# Side-chain substitutions in a nanobody against succinate dehydrogenase

The target was a succinate dehydrogenase sequence from Rhodobacterales, possibly a single domain of the protein.

Target sequence: MLRALAIGLTAVSLSGCVTDGIVQDTSREAAKRVVTPIVVDKFPGGNTEAYSNCIIDNATTDEIFSLAKAAVTGVDQSTVNTVVTISTRGDTLKCFLKAELGSVTG

The binder was a nanobody of 122 residues, numbered here sequentially along the chain rather than by an antibody convention.

Starting nanobody: QVQLVESGGGSAQPGGSLRLSCAVSGSLSILLALGWFRQAPGKQRELVARIRVIDDSTNYADSVKGRFTISRDNGWNTVYLQSNSLKPEDSAVYYCNVEESPTVLSRSYDYWGQGTQVTVSS

Folding the sequences together gives this model.
């Protein structure tokens, strides 16, 4: 009688560990998953990945928590307003400009 | 899609002050600059003050330097014009202006409010 049953039982926990790690990512990773679709909608023609990173990098701690919470509670107008607020910061615009002027050779 | 709502206009005595406000709402892409222009009867619209979002640098018409101050709130997309030491020549319709672009390198577009009257008695 093989002990293959132990391998079968742990397959879910192996997937669970990877899935749990992704779900339990830092608040920044959850916030980025919320921000990315908003960036696609609000900034057509921009580099979506870079602009998303720029917004996350220039968000306050409270804003990161608010955005991360929306991954669970759902995106609403206050979520979109938070992204717009961050995107109107000078440091966020500098980040956008650097991304647009930066070479894809990096 | 962008809405600009001015407030704070009205009448003033020479040497007086007014504070103009402009609330920017609607669907924005990249906000590059906010500003105030004015147009007196029979004249072309002229720049009064501009603030650039990237570094909050400002530019003023020579006729208002030292008397007018442009500022903005933290990203509620509100721009202010504090207008001190008002003169009869400052009488005009004042227009809020927003410059936005799809990306920081794209051609920008200007949006305008409906204007608010400022009248300084002589």
């Amino acid at each position: 009688m093989l002990r293959a049953l132990a391998i079968g039982l742990t397959a879910v926990s192996l997937s669970g560990c990877v899935t749990d790690g992704i779900v339990q990512d830092t608040s920044r990773e959850a916030a980025k998953r919320v921000v990315t679709p908003i960036v696609v909608d609000k900034f057509p023609g921009g580099n979506t990945e870079a602009y998303s990173n720029c917004i996350i990098d220039n968000a306050t701690t409270d804003e990161i928590f608010s955005l991360a919470k929306a991954a669970v509670t759902g995106v609403d107008q206050s979520t979109v307003n938070t992204v717009v607020t961050i995107s109107t910061r000078g440091d966020t615009l500098k980040c956008f400009l650097k991304a647009e002027l930066g070479s894809v050779t990096g | 899609q962008v809405q600009l709502v001015e407030s704070g206009g009205g009448s003033a005595q020479p040497g007086g002050s007014l504070r103009l406000s402009c609330a920017v709402s609607g669907s924005l892409s990249i906000l590059l600059a906010l500003g105030w222009f004015r147009q007196a009867p029979g004249k072309q619209r002229e720049l009064v003050a501009r603030i650039r979002v990237i570094d909050d640098s400002t530019n003023y018409a020579d006729s208002v330097k030292g008397r007018f101050t442009i500022s903005r709130d933290n990203g509620w997309n509100t721009v202010y014009l504090q207008s001190n030491s008002l003169k009869p020549e400052d009488s005009a319709v004042y227009y809020c202006n927003v410059e936005e672009s799809p990306t920081v390198l794209s051609r920008s577009y200007d949006y305008w409010g409906q204007g608010t009257q400022v009248t300084v008695s002589s």

The site on the target combined a loop, F43 to G46, with helical residues including K42, Y51, V84, T88, L93, K94, F96, L97, E100 and L101. Each variant was compared with the parent, meaning the best design up to that point. All structures and effects described here were computed, and none was measured.

## L105M

The variant L105M, in CDR3, was predicted to bind better and became the parent. Leucine had rested against the target's L97, E100 and L101, whereas methionine kept only E100 and L101. The binder's T103 also lost contact with target G45. An unbranched, flexible side chain may have settled more comfortably on this helix, but the contacts alone did not explain the gain.

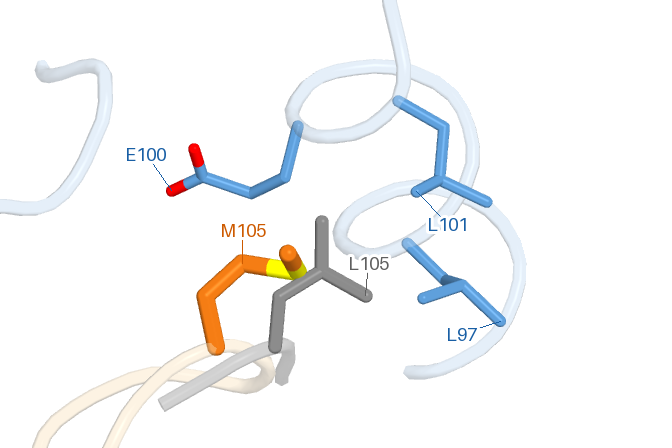
L105M beside target L97, E100 and L101, with the old side chain gray, the new one orange and target residues blue. Only one of the repeated predictions is pictured each time, with dashes for its possible hydrogen bonds; the description keeps to bonds found in a majority of the models.

## S29A

In CDR1, S29A left predicted binding about the same, and the parent was retained. Serine had formed a hydrogen bond to the backbone of target K42 and lain against F43, while alanine only grazed both. Removing the hydroxyl thus cost little, perhaps because a hydrogen bond at an interface largely replaces one to water.

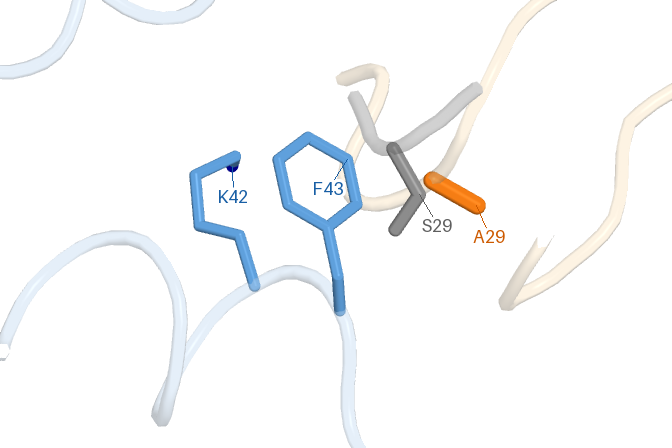
S29A near target K42 and F43.

## S29E

The calculation strongly disfavored S29E. No reliable complex emerged, so nothing could be said about what replaced serine's contacts with target K42 and F43. Glutamate might seem a natural partner for lysine, but serine had bonded to the backbone of K42 rather than its charged tip. A longer, charged side chain probably fitted poorly so close to the main chain.

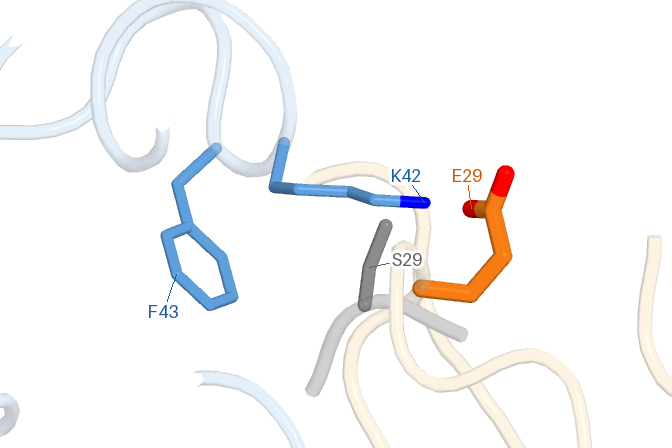
S29E laid onto the parent's pose, near target K42 and F43.

## P102F

The CDR3 substitution P102F was computed to be roughly neutral and was not kept. Proline had only brushed the target's K42, F43 and P44. Phenylalanine made firmer contact with P44, but the hydrogen bond from binder S27 to target K42 disappeared. The gain and the loss may have offset each other.

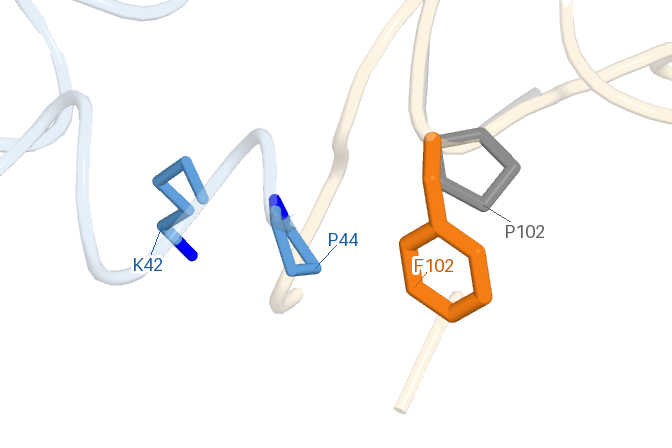
P102F with target K42 and P44.

## L28I

L28I, in CDR1, was favored by the calculation and was carried forward alongside M105. Both leucine and isoleucine sat against target V84, so the improvement involved no new partner. Isoleucine branches closer to the backbone, which may have refined the hydrophobic fit or steadied the loop.

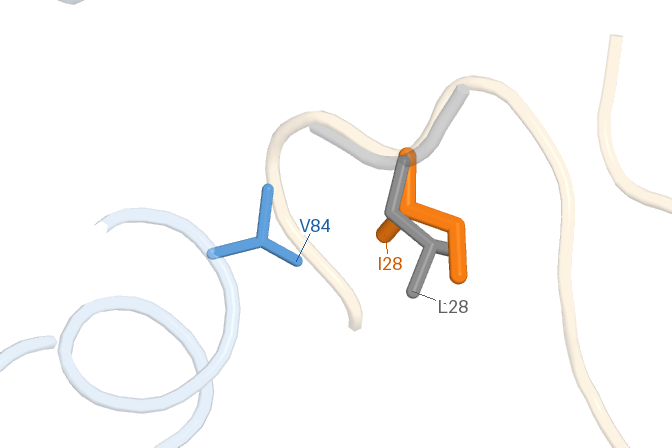
L28I next to target V84.

## P102V

P102V was predicted to bind better, and valine joined I28 and M105 in the parent. Proline by this stage leaned on target P44; valine held that contact and added F43. A compact, branched hydrocarbon seemed to suit these adjacent nonpolar rings, engaging both where the larger phenylalanine had engaged only P44.

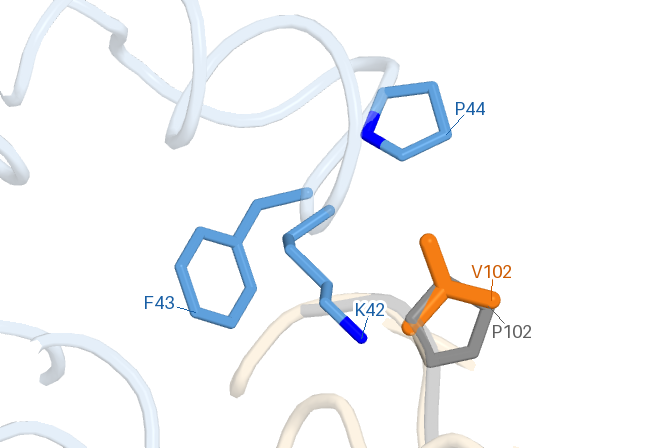
P102V with target K42, F43 and P44.

## I54E

In CDR2, I54E was computed to be very unfavorable. Isoleucine had lain across the target's L93 and K94, and with glutamate no dependable pose was found. Lysine has a long hydrocarbon stem beneath its charge, so this surface was probably more hydrophobic than the presence of K94 suggested.

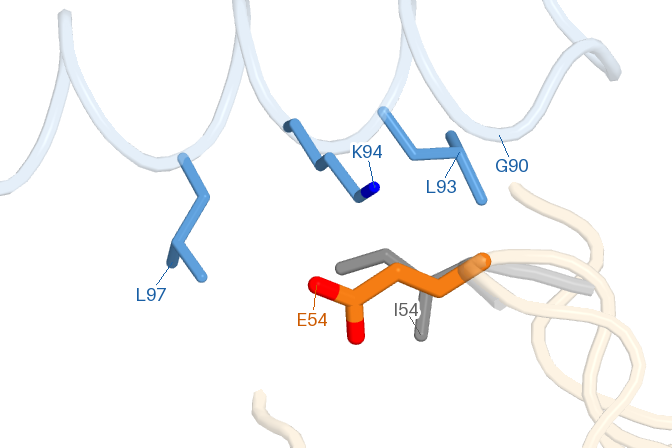
I54E placed on the parent's pose, with target G90, L93, K94 and L97.

## L31Y

The variant L31Y was predicted to bind far worse. This CDR1 leucine had nestled against target T88, but the tyrosine variant could not be placed with confidence. Threonine offers a methyl group that an aliphatic side chain can cover, and a long, rigid phenol may have been too large for the space around it.

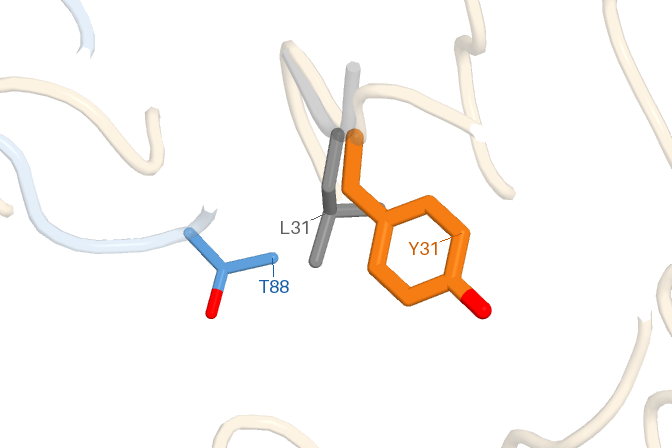
L31Y overlaid on the parent's pose beside target T88.

## S29P

S29P was strongly disfavored by the calculation. In place of serine's hydrogen bond to target K42 and contact with F43, proline made only glancing contact with K42, F43 and S87. The losses spread further: binder S27 no longer bonded to K42, and framework W76 came away from target V84 and T88. Since alanine had been tolerated, the likelier cause was proline's ring, which restricts the backbone and may have reshaped CDR1.

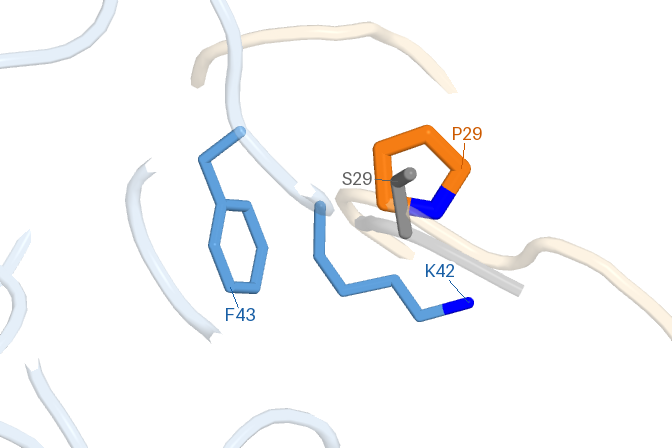
S29P near target K42 and F43.

## S29T

Even the conservative S29T was predicted to bind worse, though less severely than the glutamate and proline variants. Threonine stayed against target F43 but lacked the hydrogen bond to the K42 backbone. Alanine had lost that bond without penalty, so crowding by the extra methyl group was the more plausible explanation. Serine remained in the parent.

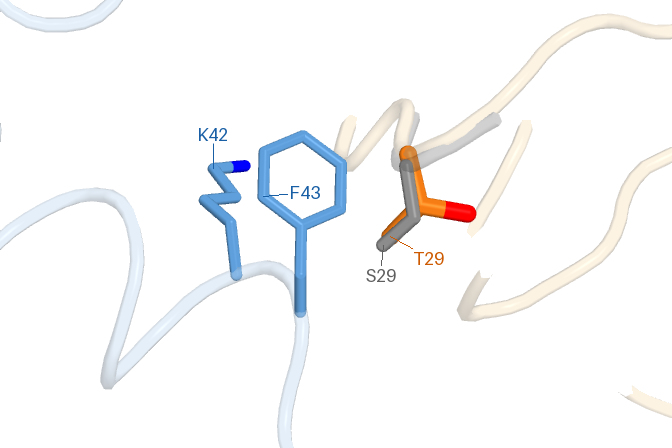
S29T beside target K42 and F43.

## V104N

V104N, in CDR3, was computed to be highly unfavorable and yielded no trustworthy complex. Valine had fitted against the target's F96, L97 and E100 while its backbone hydrogen-bonded to Y51. Asparagine is similar in size, but its amide needs polar partners, which the phenylalanine and leucine side chains could not have supplied.

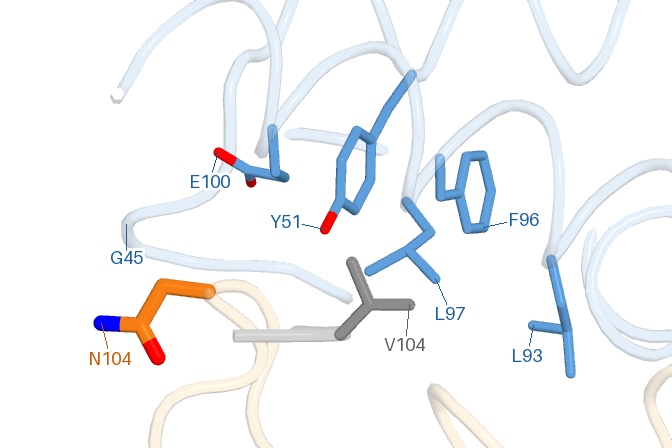
V104N set on the parent's pose among target G45, Y51, L93, F96, L97 and E100.

## V102R

The calculation disfavored V102R, so valine stayed. Arginine retained contact with target P44 but gave up F43, the partner that valine had added. This supported the inference that reaching both rings was useful. A positive charge near target K42 may also have counted against it.

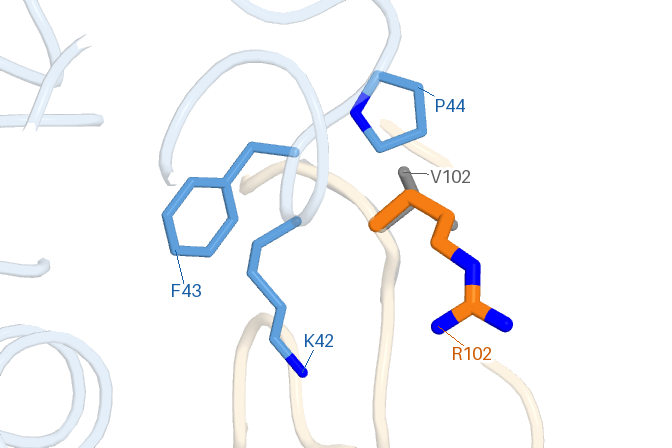
V102R with target K42, F43 and P44.

## I54D

I54D was predicted to bind much worse, and no credible pose remained to replace the one in which isoleucine covered target L93 and K94. Aspartate holds its charge closer to the backbone than glutamate and offers even less nonpolar surface. With both acids disfavored, a possible salt bridge to K94 appeared to be a poor exchange for hydrophobic contact.

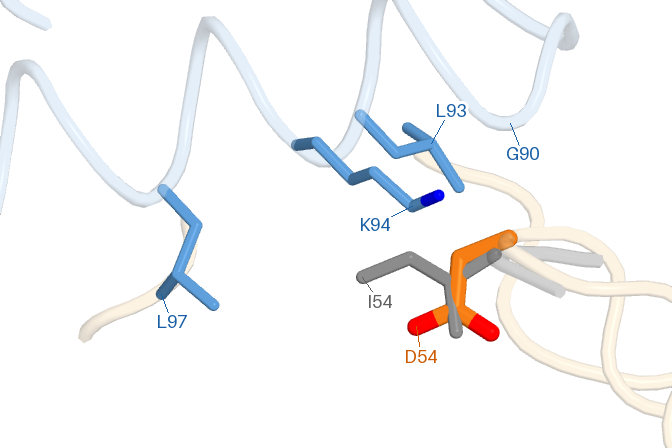
I54D laid onto the parent's pose, with target G90, L93, K94 and L97.

## V104G

Removing the side chain in V104G was strongly disfavored, and the position of the binder became uncertain. Glycine could in principle still make the backbone hydrogen bond to target Y51, but it had nothing with which to fill the space by F96, L97 and E100. That vacancy, perhaps together with a looser CDR3, was the likely cost.

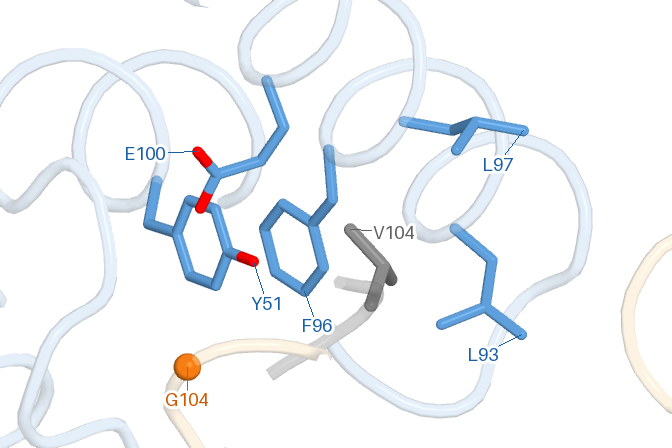
V104G on the parent's pose, with target Y51, L93, F96, L97 and E100.

## V53W

The CDR2 variant V53W was computed to be very unfavorable. Valine had touched target L93, while tryptophan gave no convincing arrangement of the complex. Both residues are hydrophobic, which pointed to size as the difficulty: the indole probably could not fit between the loop and the target helix.

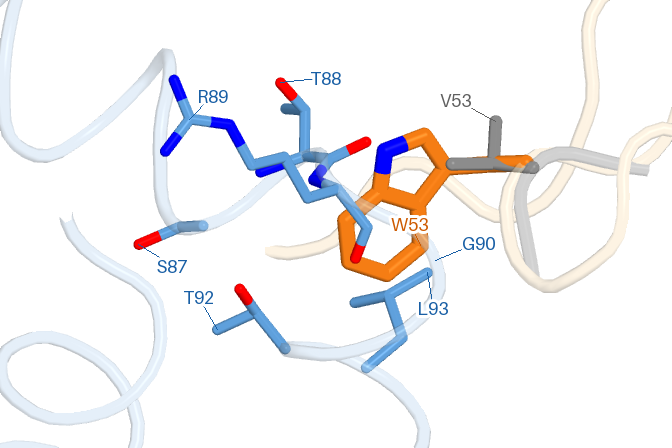
V53W overlaid on the parent's pose near target S87, T88, R89, G90, T92 and L93.

## T103D

Predicted binding was far worse with T103D. In the current parent, this CDR3 threonine was tucked against the target's F43, G46 and Y51; the aspartate variant had no reliable pose. A carboxylate there would probably have been partly shielded from water by aromatic rings, and target E100 may have added repulsion.

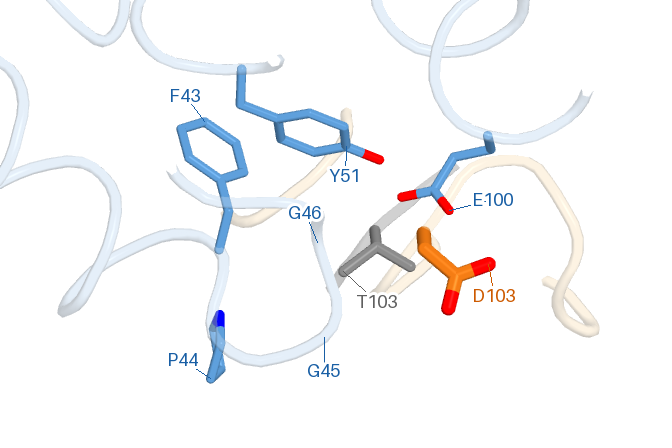
T103D with target F43, P44, G45, G46, Y51 and E100.

## I54P

The calculation strongly disfavored I54P, which also left the binding mode unresolved. Proline carries no charge, so charge could not account for every loss at this position. Like the acids, it probably failed to reproduce isoleucine's nonpolar reach over target L93 and K94, and it may have distorted CDR2 as well.

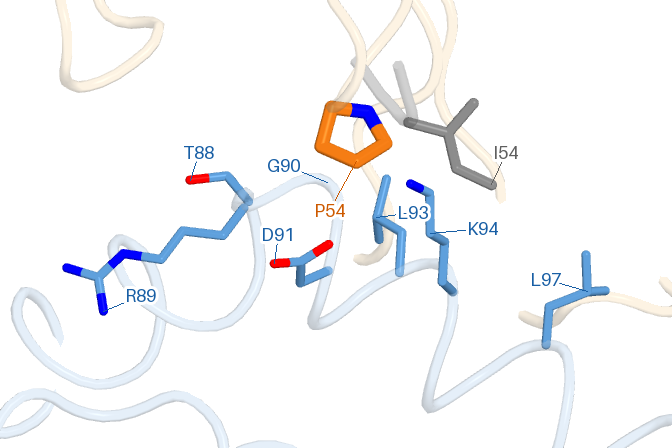
I54P placed on the parent's pose, with target T88, R89, G90, D91, L93, K94 and L97.

## V104L

V104L was predicted to bind far worse despite preserving hydrophobic character. Leucine still met target F96 and L97, but lost E100 and the backbone hydrogen bond to Y51. Binder T103 picked up target G45, while binder I28, I30 and V102 parted from V84, L93 and F43, respectively. One extra carbon and a shifted branch point apparently displaced both CDR3 and CDR1. Together with asparagine and glycine, this suggested a closely defined space that suited valine in both shape and polarity.

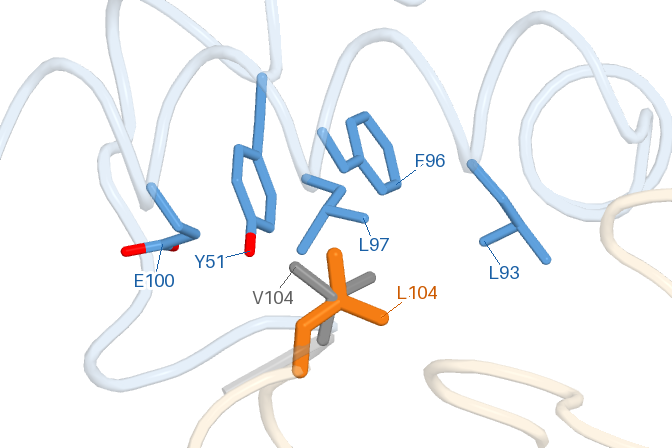
V104L among target Y51, L93, F96, L97 and E100.

## T103W

T103W was computed to be highly unfavorable, with no well-defined complex. Aromatic neighbors can make tryptophan look attractive, but threonine had sat close to the target's backbone at G46, as well as to F43 and Y51. The position seemed to lack room for a large ring system, just as it had seemed unsuited to a charge.

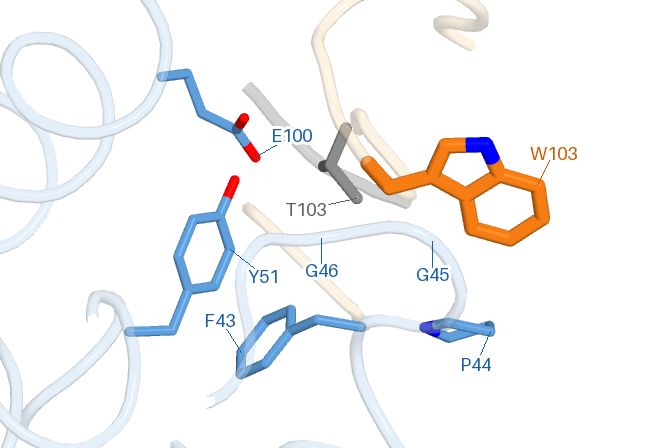
T103W laid onto the parent's pose, with target F43, P44, G45, G46, Y51 and E100.

## What the predictions favored for this target

The best design was L28I+P102V+L105M. It was predicted to bind far better than the starting nanobody, although confidence in its modelled interface was only moderate.

Final nanobody: QVQLVESGGGSAQPGGSLRLSCAVSGSISILLALGWFRQAPGKQRELVARIRVIDDSTNYADSVKGRFTISRDNGWNTVYLQSNSLKPEDSAVYYCNVEESVTVMSRSYDYWGQGTQVTVSS

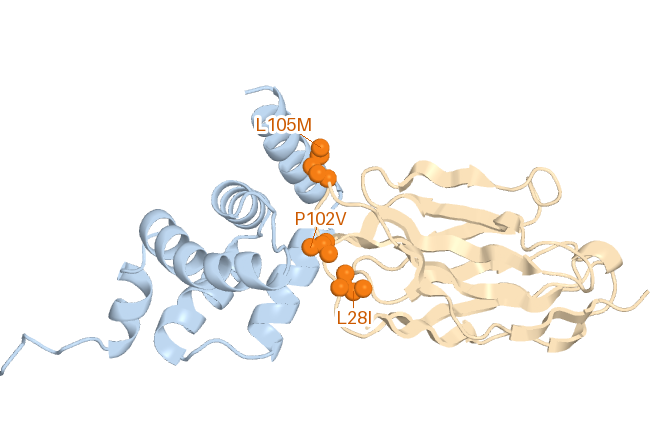
The whole final complex, with the target pale blue, the binder pale orange and the side chains that differ from the start as orange spheres.

The predictions favored closely fitting, mostly nonpolar side chains of modest size. In CDR3, that meant valine at 102 against target F43 and P44, a small uncharged threonine at 103 by F43, G46 and Y51, and methionine at 105 on E100 and L101. Valine at 104, against F96, L97 and E100 with its backbone bonded to Y51, tolerated none of the replacements tried.

In CDR2, the calculation preferred the aliphatic V53 and I54 over target L93, with I54 also covering K94. In CDR1, it favored isoleucine at 28 on target V84, leucine at 31 on T88, and a very small residue, serine or alanine, at 29. Binder S27 on target K42, I30 on F43, L93 and F96, and W76 on V84, T85 and T88 completed the modelled interface, but were never varied.

The predictions argued against acids at 29, 54 and 103, arginine at 102, proline at 29 and 54, and large aromatic rings at 31, 53 and 103. They also disfavored slightly larger residues at 29 and 104, and a polar or absent side chain at 104. Every computed gain came from exchanging one nonpolar residue for another of similar size.